# Shaping an antibody against a barley lipid-transfer protein

The target, a probable non-specific lipid-transfer protein from barley (Hordeum vulgare): ACEPAQLAVCASAILGGTKPSGECCGNLRAQQGCLCQYVKDPNYGHYVSSPHARDTLNLCGIPVPHC

The starting antibody Fv: VH: EVQLVESGGGLVQPGGSLRLSCAASGFTLKDYLMNWVRQAPGKGLEWVGEIKYLDRRETTHYAESVKGRFTISRDDSKNSLYLQMNSLKTEDTAVYYCARGDVDDGDGGGSYFLDDPWGQGTTVTVSS VL: DIVMTQTPLSLSVTPGQPASISCKSSQSLNFFGLNLFVNWVLQKPGQSPQRLIYEISKRDSGVPDRFSGSGSGTDFTLKISRVEAEDVGVYYCMQFLSGPTFGQGTKLEIK

The predicted pose of the binder on its target:
Amino acid sequence: ACEPAQLAVCASAILGGTKPSGECCGNLRAQQGCLCQYVKDPNYGHYVSSPHARDTLNLCGIPVPHC
Amino acid sequence: EVQLVESGGGLVQPGGSLRLSCAASGFTLKDYLMNWVRQAPGKGLEWVGEIKYLDRRETTHYAESVKGRFTISRDDSKNSLYLQMNSLKTEDTAVYYCARGDVDDGDGGGSYFLDDPWGQGTTVTVSS
Amino acid sequence: DIVMTQTPLSLSVTPGQPASISCKSSQSLNFFGLNLFVNWVLQKPGQSPQRLIYEISKRDSGVPDRFSGSGSGTDFTLKISRVEAEDVGVYYCMQFLSGPTFGQGTKLEIK
Repeated sequence: ACEPAQLAVCASAILGGTKPSGECCGNLRAQQGCLCQYVKDPNYGHYVSSPHARDTLNLCGIPVPHC
Repeated sequence: EVQLVESGGGLVQPGGSLRLSCAASGFTLKDYLMNWVRQAPGKGLEWVGEIKYLDRRETTHYAESVKGRFTISRDDSKNSLYLQMNSLKTEDTAVYYCARGDVDDGDGGGSYFLDDPWGQGTTVTVSS
Repeated sequence: DIVMTQTPLSLSVTPGQPASISCKSSQSLNFFGLNLFVNWVLQKPGQSPQRLIYEISKRDSGVPDRFSGSGSGTDFTLKISRVEAEDVGVYYCMQFLSGPTFGQGTKLEIK
């Protein structure tokens, strides 16, 4: 199941534009199948669709999803 | 000792241009997200913009009030940050600070934005 | 942009008395269940700004425990349990969820 709270550790990277931590990358990778659900969610879509979020996925080696 | 020193402020006419500098010492400027923040006389603080080095590229973001007119850059060889201000308006009159943001070390949590000491500021006056 | 609205804009407090400053955001400051995207900044007379409280309620190093922060969602509060002379200055709340923005500032003075 998707666990959006696991992405909270990515706040500095997704919101602040810093390099993601290993924990952030690991949690994003574990949630990889949930990313389109988050993109479409009115509570989260704004943040996960941002340029910082795209940069974070790239730095973690995670393909940016096409939703 | 970590230090930020702003310079380049002065009096300029509306429509003019000015370039501010911020010299960093005690740390390597490109390892950090760097910010410009301004304070109009008798007013509060206003974020101007940021610059960071991501994936071998400089990435910048700006407040809507300055987008298209101001450009943030840096020179790694001089460990210096710059703010190029074009098409200046009287509303741009302020003390301009540079401020260090988050270190690029992969530590999450979101607590580091604008968390270090700021420079002393440099004054820009836009007046006829 | 997220607007941060502070009240009051000015406080005049007798030493030893409490003070409370409210900050309201134009939208919820929640990120995946995380509520921590508010800092409080103090600018003492003649000085550059400096961070006082981070992540809503955490005091920076050297900040006395008479300062406390709280809040969630859209409503945030800074409290000073006993105001002292060195507390004078302008207090700003700041969000950093989406493009940082500051409140208007609250000027604290001693009666």

The site is mostly helical. Target Ala8, Ala11, Ile14, Leu15 and Tyr47 form a hydrophobic patch, next to a loop carrying Gly17, Thr18 and Lys19 and a helix carrying His52, Asp55 and Leu59.

HC and LC mark the antibody's heavy and light chains, numbered sequentially rather than by an antibody scheme. Every structure and binding outcome here is computed, with no experiment behind it. Each candidate edits the best design so far, called the parent sequence.

## CDR-L3, CDR-H2 and CDR-L1

With valine in place of LC Leu97, the candidate shows improved predicted binding. Both side chains rest against target Leu15 and Tyr47, and LC Phe32 now reaches target Ala8. The shorter valine may let the light chain settle more snugly. It joins the parent sequence.

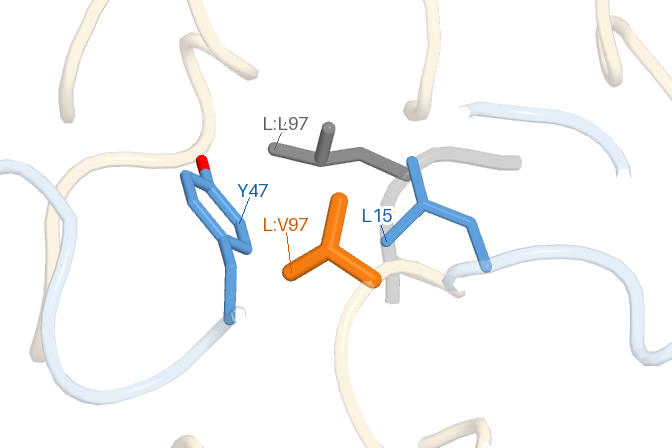
Valine (orange) in place of LC Leu97 (gray), with target Leu15 and Tyr47 (blue). The close-ups each come from a single predicted structure, whose polar contacts are dashed; only those that persist from model to model count as bonds in the text.

Next come glycine in place of HC Leu54 and asparagine in place of HC Gly108. Candidate and parent sequence are predicted to bind about equally. Glycine gives up leucine's contacts with target Thr18, Lys19, Asp55 and Leu59, but HC Tyr53 may compensate by meeting Thr18 and hydrogen bonding to the Lys19 backbone. HC position 108 stays peripheral. Neither edit is kept.

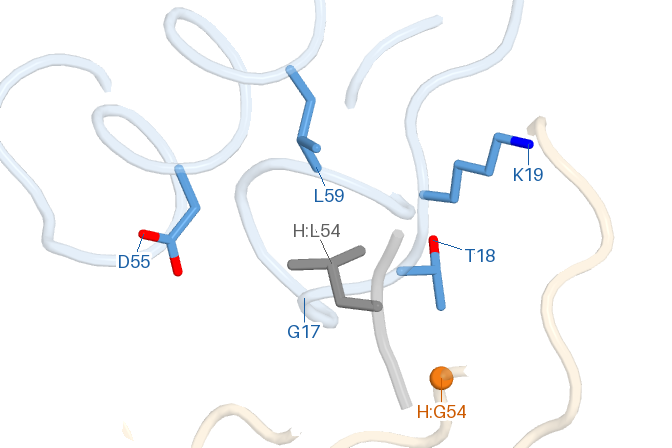
Glycine in place of HC Leu54, with target Thr18, Lys19, Asp55 and Leu59.

In silico, threonine in place of HC Lys52 with tryptophan in place of LC Phe31 should lower affinity sharply. The candidate cannot be placed reliably on the target. In the parent sequence, lysine lies against target Gly17 and phenylalanine nestles in the hydrophobic patch. Tryptophan may be too bulky there, though either edit could be responsible. Both are dropped.

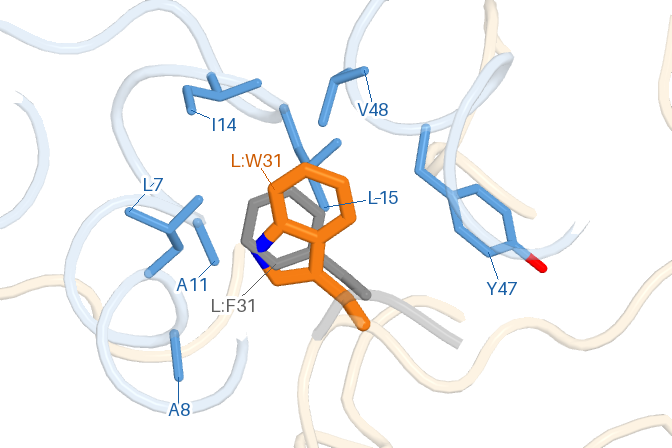
Tryptophan in place of LC Phe31, with target Ala8, Ala11, Ile14, Leu15 and Tyr47.

## The heavy chain at target Lys19

With leucine in place of HC Asp104 and phenylalanine in place of HC Tyr112, the modelled candidate performs better than the parent sequence. Where aspartate only grazes target Thr18, leucine makes a backbone-to-backbone hydrogen bond with target Lys19. HC Asp105 gains a salt bridge to that lysine, and HC Lys52 bonds to the target Gly17 backbone, while HC position 112 leaves target His52. A closer fit to the loop plausibly explains the gain. Both edits carry forward.

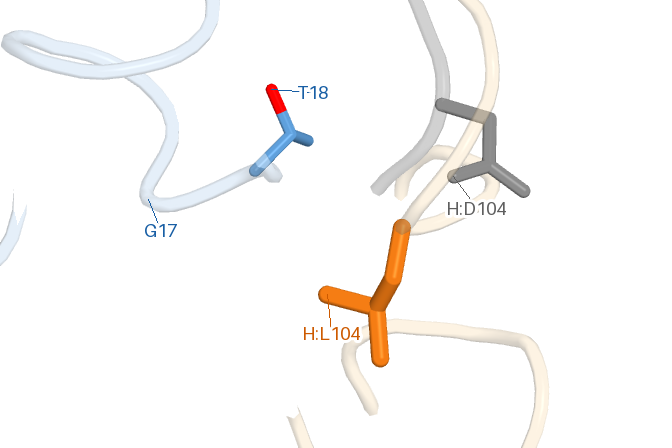
Leucine in place of HC Asp104, with target Gly17 and Thr18 and the old binder overlaid on the new pose.

Isoleucine in place of HC Leu54, together with tyrosine in place of HC Asp105, shows improved predicted binding. Isoleucine keeps target Lys19 and Leu59 and adds Thr18. Tyrosine lies against Lys19 but cannot form aspartate's salt bridge. HC Asp55 takes that over, leaving target Leu59, so the lysine has both a ring and a charge partner. Both edits are kept.

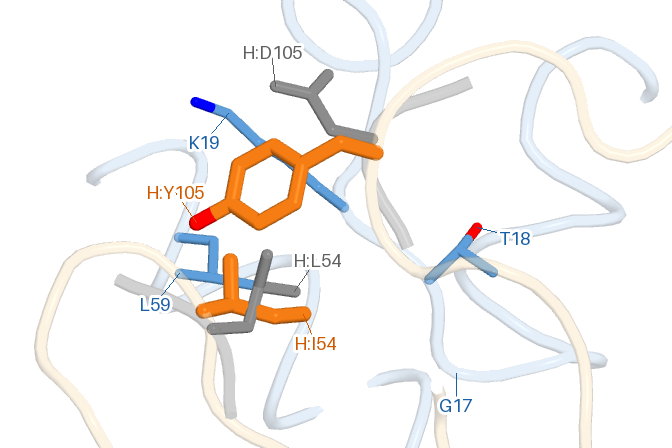
Isoleucine in place of HC Leu54 and tyrosine in place of HC Asp105, with target Thr18, Lys19 and Leu59.

## Along CDR-H3 and CDR-L1

Take serine in place of HC Asp102 and leucine in place of LC Asn30. Versus the parent sequence, predicted binding is about the same. Serine trades a glancing contact with target Thr18 for a hydrogen bond to the target Gly16 backbone. LC position 30 holds target Tyr47 through a backbone bond that survives the swap, while LC Gln27 loses its packing against target His46. The parent sequence stands.

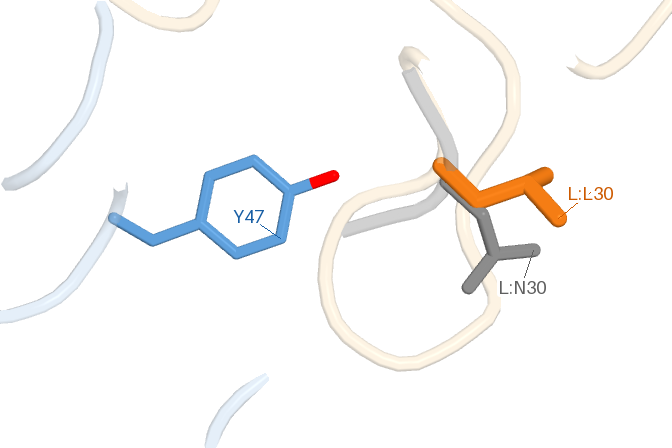
Leucine in place of LC Asn30, with target Tyr47.

In silico, phenylalanine in place of HC Asp115 should leave affinity essentially unaltered. Neither residue consistently reaches the target, which probably explains why such different chemistry matters so little. The edit is not kept.

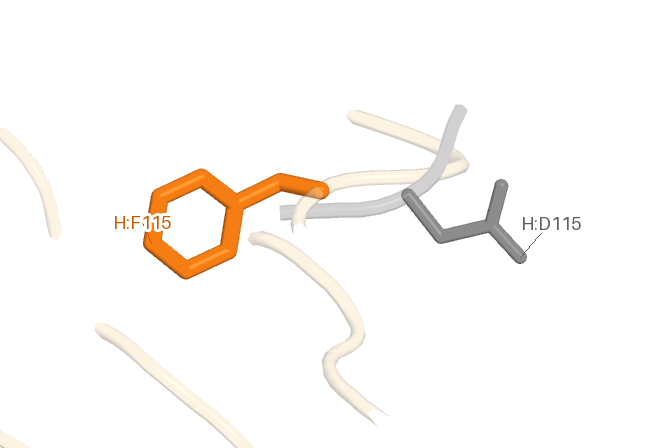
Phenylalanine in place of HC Asp115, with no target residue near enough to draw.

## CDR-H2 and the helix around target Asp55

With asparagine in place of HC Lys52 and isoleucine in place of HC Arg57, the candidate is predicted to perform far worse than the parent sequence. Asparagine still bonds to the target Gly17 backbone but, being short and neutral, loses the packing and salt bridge with target Asp55. HC position 57 stays marginal. Both edits are discarded.

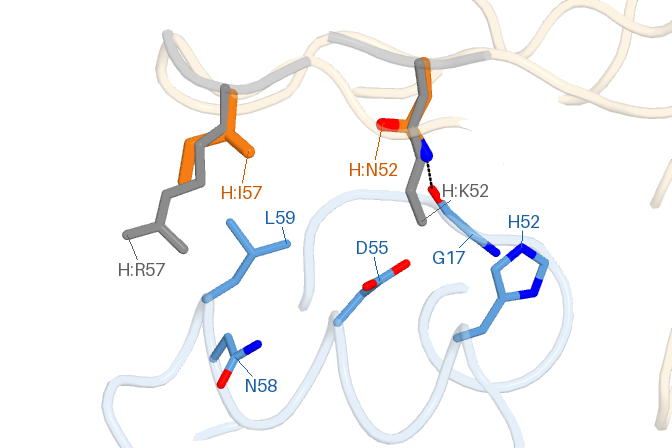
Asparagine in place of HC Lys52 and isoleucine in place of HC Arg57, with target Gly17, Asp55, Asn58 and Leu59.

Isoleucine in place of HC Arg57, alone, shows roughly unchanged predicted binding and is not kept. Arginine brushes target Asn58 and Leu59, and isoleucine only Leu59. This points to the loss of HC Lys52 as the previous candidate's main problem.

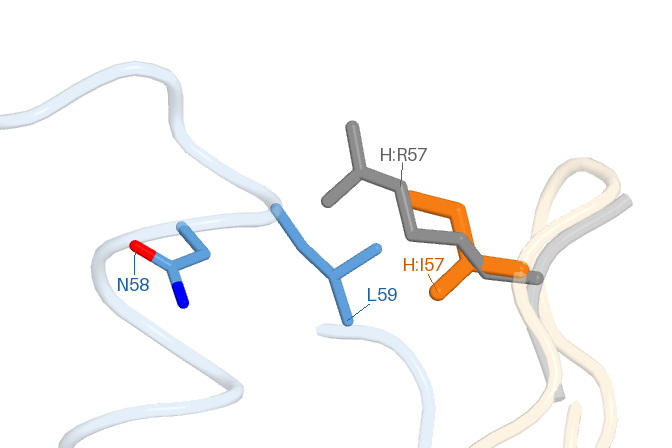
Isoleucine in place of HC Arg57, with target Asn58 and Leu59.

## The target loop and its flanking helices

Now consider asparagine in place of HC Ile54 with tyrosine in place of LC Ser98. This candidate is predicted to bind much more weakly than the parent sequence. Asparagine lets go of target Thr18, Lys19 and Leu59, and HC Lys52 loses its bond to target Gly17. Tyrosine keeps target His46 and adds Ser50, and HC Arg57 pairs with target Asp55, apparently without compensating. Since the earlier glycine candidate tolerates lost packing at HC position 54, that loss may not be the whole story. Neither edit stays.

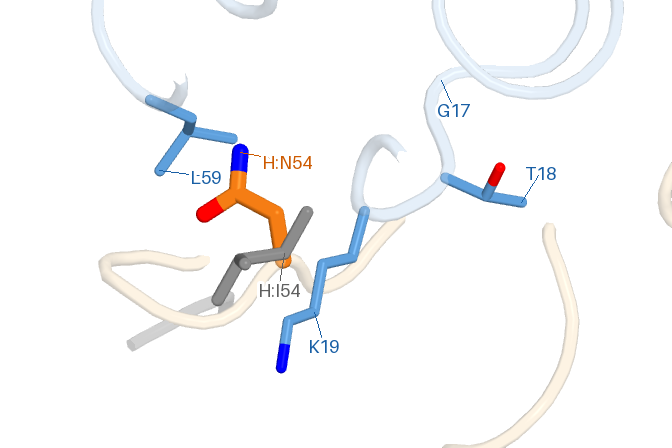
Asparagine in place of HC Ile54, with target Thr18, Lys19 and Leu59.

Glutamate in place of HC Leu104 shows greatly reduced predicted binding and is dropped. An acid near target Lys19 sounds attractive, yet glutamate merely skims it and Thr18. The backbone bond to Lys19 disappears, as does the packing of HC Tyr105. As with the original aspartate, a negative charge here seems to disfavor the backbone pairing.

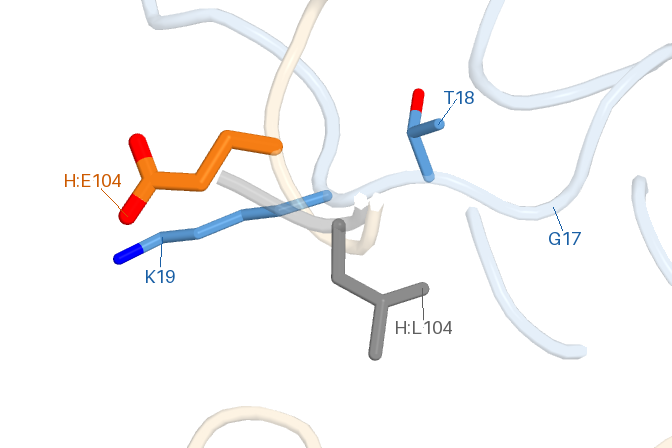
Glutamate in place of HC Leu104, with target Gly17, Thr18 and Lys19.

In silico, asparagine in place of HC Lys52 with tyrosine in place of LC Phe37 should lower affinity. Asparagine loses target Asp55 and hardly reaches Gly17. Tyrosine loses phenylalanine's hold on target Ala11 and Leu15, perhaps because its hydroxyl suits that greasy surface poorly. Either loss could contribute, and neither edit is kept.

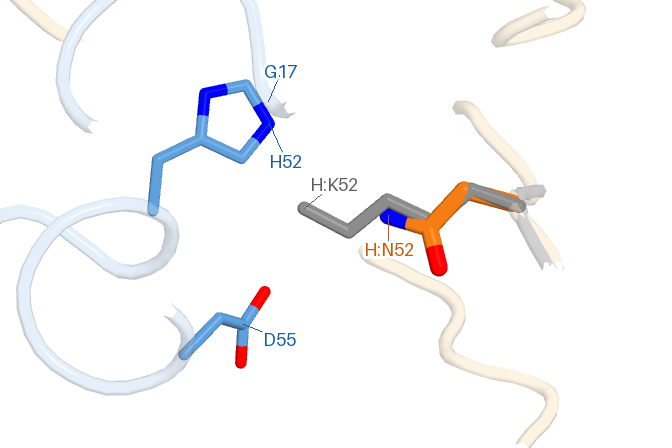
Asparagine in place of HC Lys52, with target Gly17, His52 and Asp55.

With asparagine in place of HC Lys52 and serine in place of HC Asp102, the modelled candidate performs worse than the parent sequence. Serine again bonds to target Gly16, but this does not appear to replace lysine's grip on target Gly17 and Asp55. The pair is set aside.

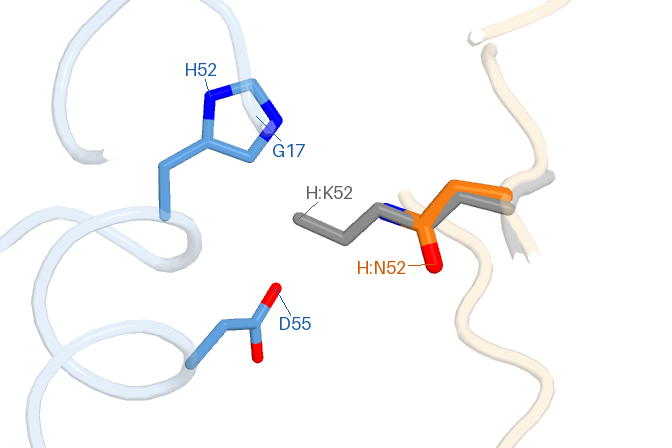
Target Gly17, His52 and Asp55 around asparagine in place of HC Lys52.

Isoleucine in place of HC Asp55, with threonine in place of HC Val103, shows greatly reduced predicted binding. Isoleucine touches target Lys19 but cannot balance its charge, a likely cost. HC position 103 only grazes target Thr18 either way. LC Gln27 and Ser28 also lose contacts with target His46 and Tyr47, respectively. Both edits are dropped.

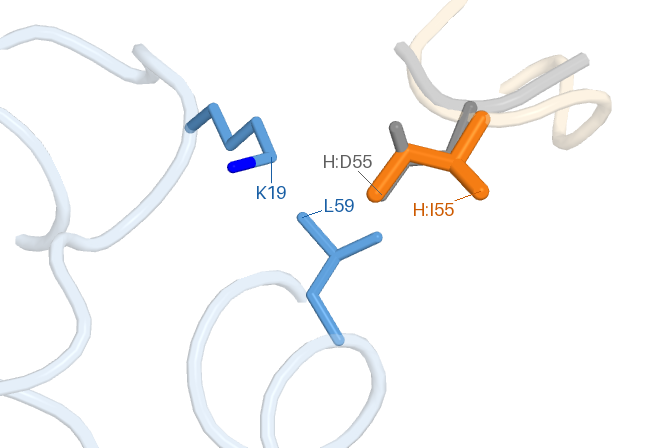
Isoleucine in place of HC Asp55, with target Lys19 and Leu59.

## CDR-L1 and the heavy-chain loops

Another candidate puts asparagine in place of HC Asp55 and tyrosine in place of LC Phe32. Its predicted binding is weaker than that of the parent sequence. The salt bridge to target Lys19 becomes a hydrogen bond, while tyrosine gains target Ala5 but loses Ala8 and Val48. The effects cannot be separated, and neither edit advances.

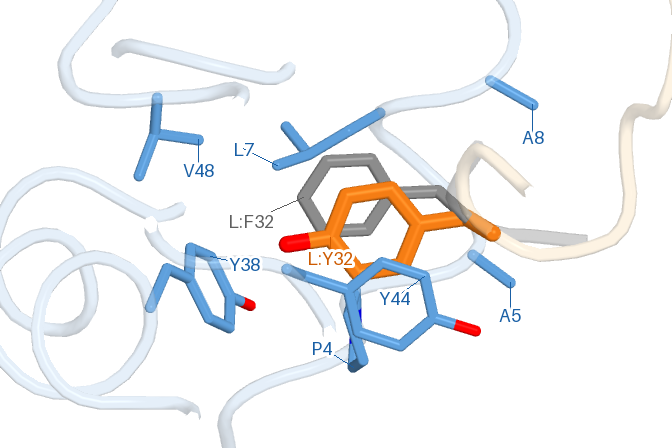
Tyrosine in place of LC Phe32, with target Pro4, Ala5, Leu7, Ala8, Tyr44 and Val48.

In silico, leucine in place of HC Arg57 with tryptophan in place of LC Asn30 should lower affinity. Leucine gives up only faint contacts. Tryptophan keeps the backbone bond to target Tyr47, but LC Ser28 loses its own, suggesting that the large ring disturbs CDR-L1. The parent sequence stays.

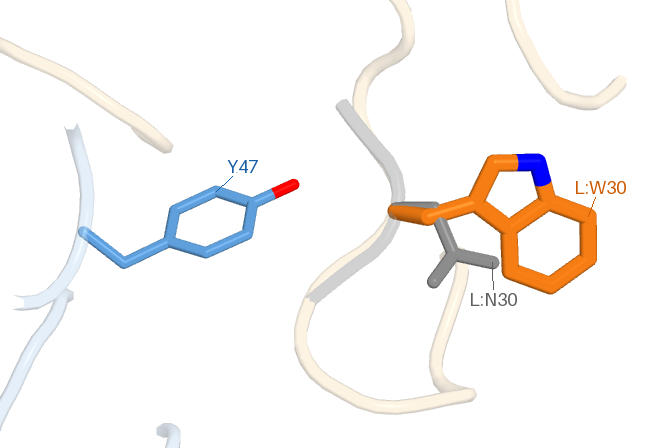
Tryptophan in place of LC Asn30, with target Tyr47.

With arginine in place of HC Asp102 and serine in place of HC Leu104, the candidate is predicted to perform worse than the parent sequence and is discarded. Arginine meets target Thr18 more fully, and serine preserves the backbone bond to target Lys19, so the contacts do not explain the decline.

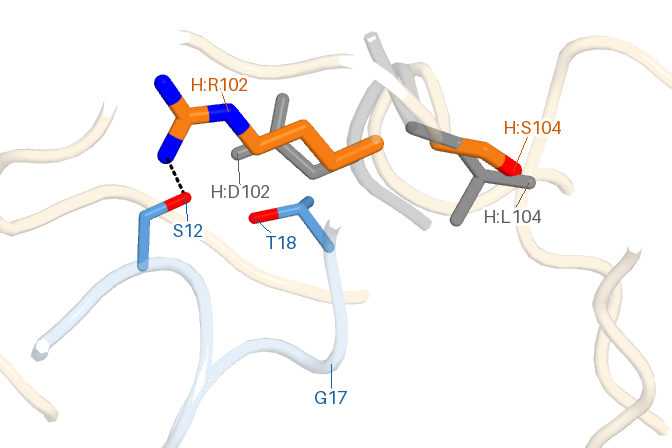
Serine in place of HC Leu104 and arginine in place of HC Asp102, with target Ser12, Gly17 and Thr18.

Arginine in place of HC Lys52, with methionine in place of LC Phe37, shows about the same predicted binding. Arginine, also long and positive, retains the bond to target Gly17 and the salt bridge to target Asp55. Methionine keeps target Leu15 and trades Ala11 for Tyr47. Neither edit is adopted.

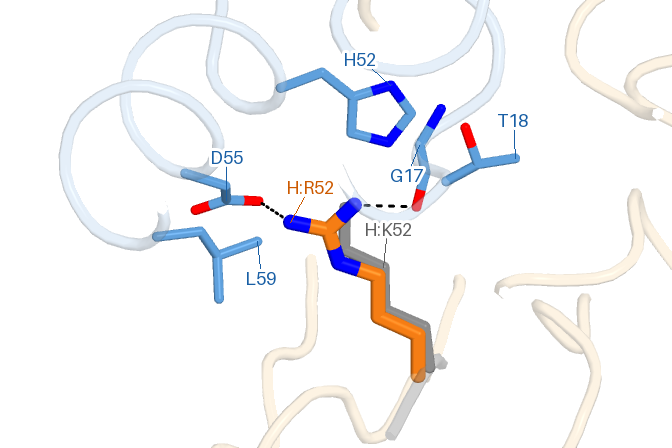
Arginine in place of HC Lys52, with target Gly17, His52 and Asp55.

## The whole interface

The best design overall is the fifth candidate: VH: EVQLVESGGGLVQPGGSLRLSCAASGFTLKDYLMNWVRQAPGKGLEWVGEIKYIDRRETTHYAESVKGRFTISRDDSKNSLYLQMNSLKTEDTAVYYCARGDVLYGDGGGSFFLDDPWGQGTTVTVSS VL: DIVMTQTPLSLSVTPGQPASISCKSSQSLNFFGLNLFVNWVLQKPGQSPQRLIYEISKRDSGVPDRFSGSGSGTDFTLKISRVEAEDVGVYYCMQFVSGPTFGQGTKLEIK

It carries LC Val97 and HC Ile54, Leu104, Tyr105 and Phe112. Its predicted binding is far better than that of the starting Fv, although confidence in the modelled interface is only moderate.

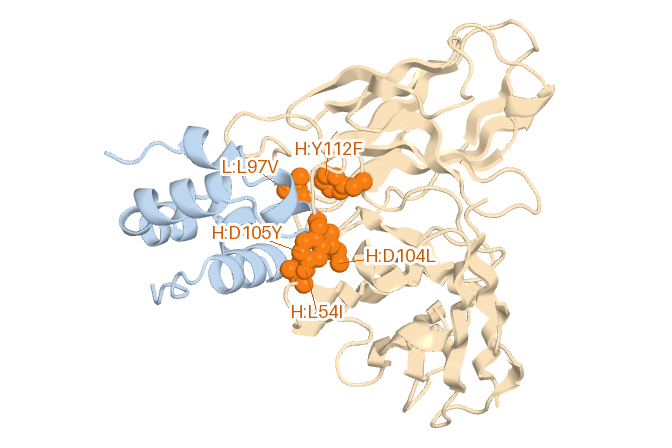
The final complex, with the target pale blue, the binder pale orange and the changed side chains as orange spheres.

On the hydrophobic patch, the predictions favor nonpolar side chains: LC Phe31, Phe32 and Phe37, with a compact valine at LC position 97. Candidates that put tryptophan or tyrosine in place of those phenylalanines fare worse, though each carries a second edit.

Beside the patch, they favor complementary charges: lysine or arginine at HC position 52 for target Asp55, and aspartate at HC position 55 for target Lys19. HC Ile54 and Tyr105 pack around that target lysine while HC Leu104 pairs with its backbone.

The predictions argue against a short, neutral residue at HC position 52, an acid at HC position 104 and, less certainly, losing the charge at HC position 55.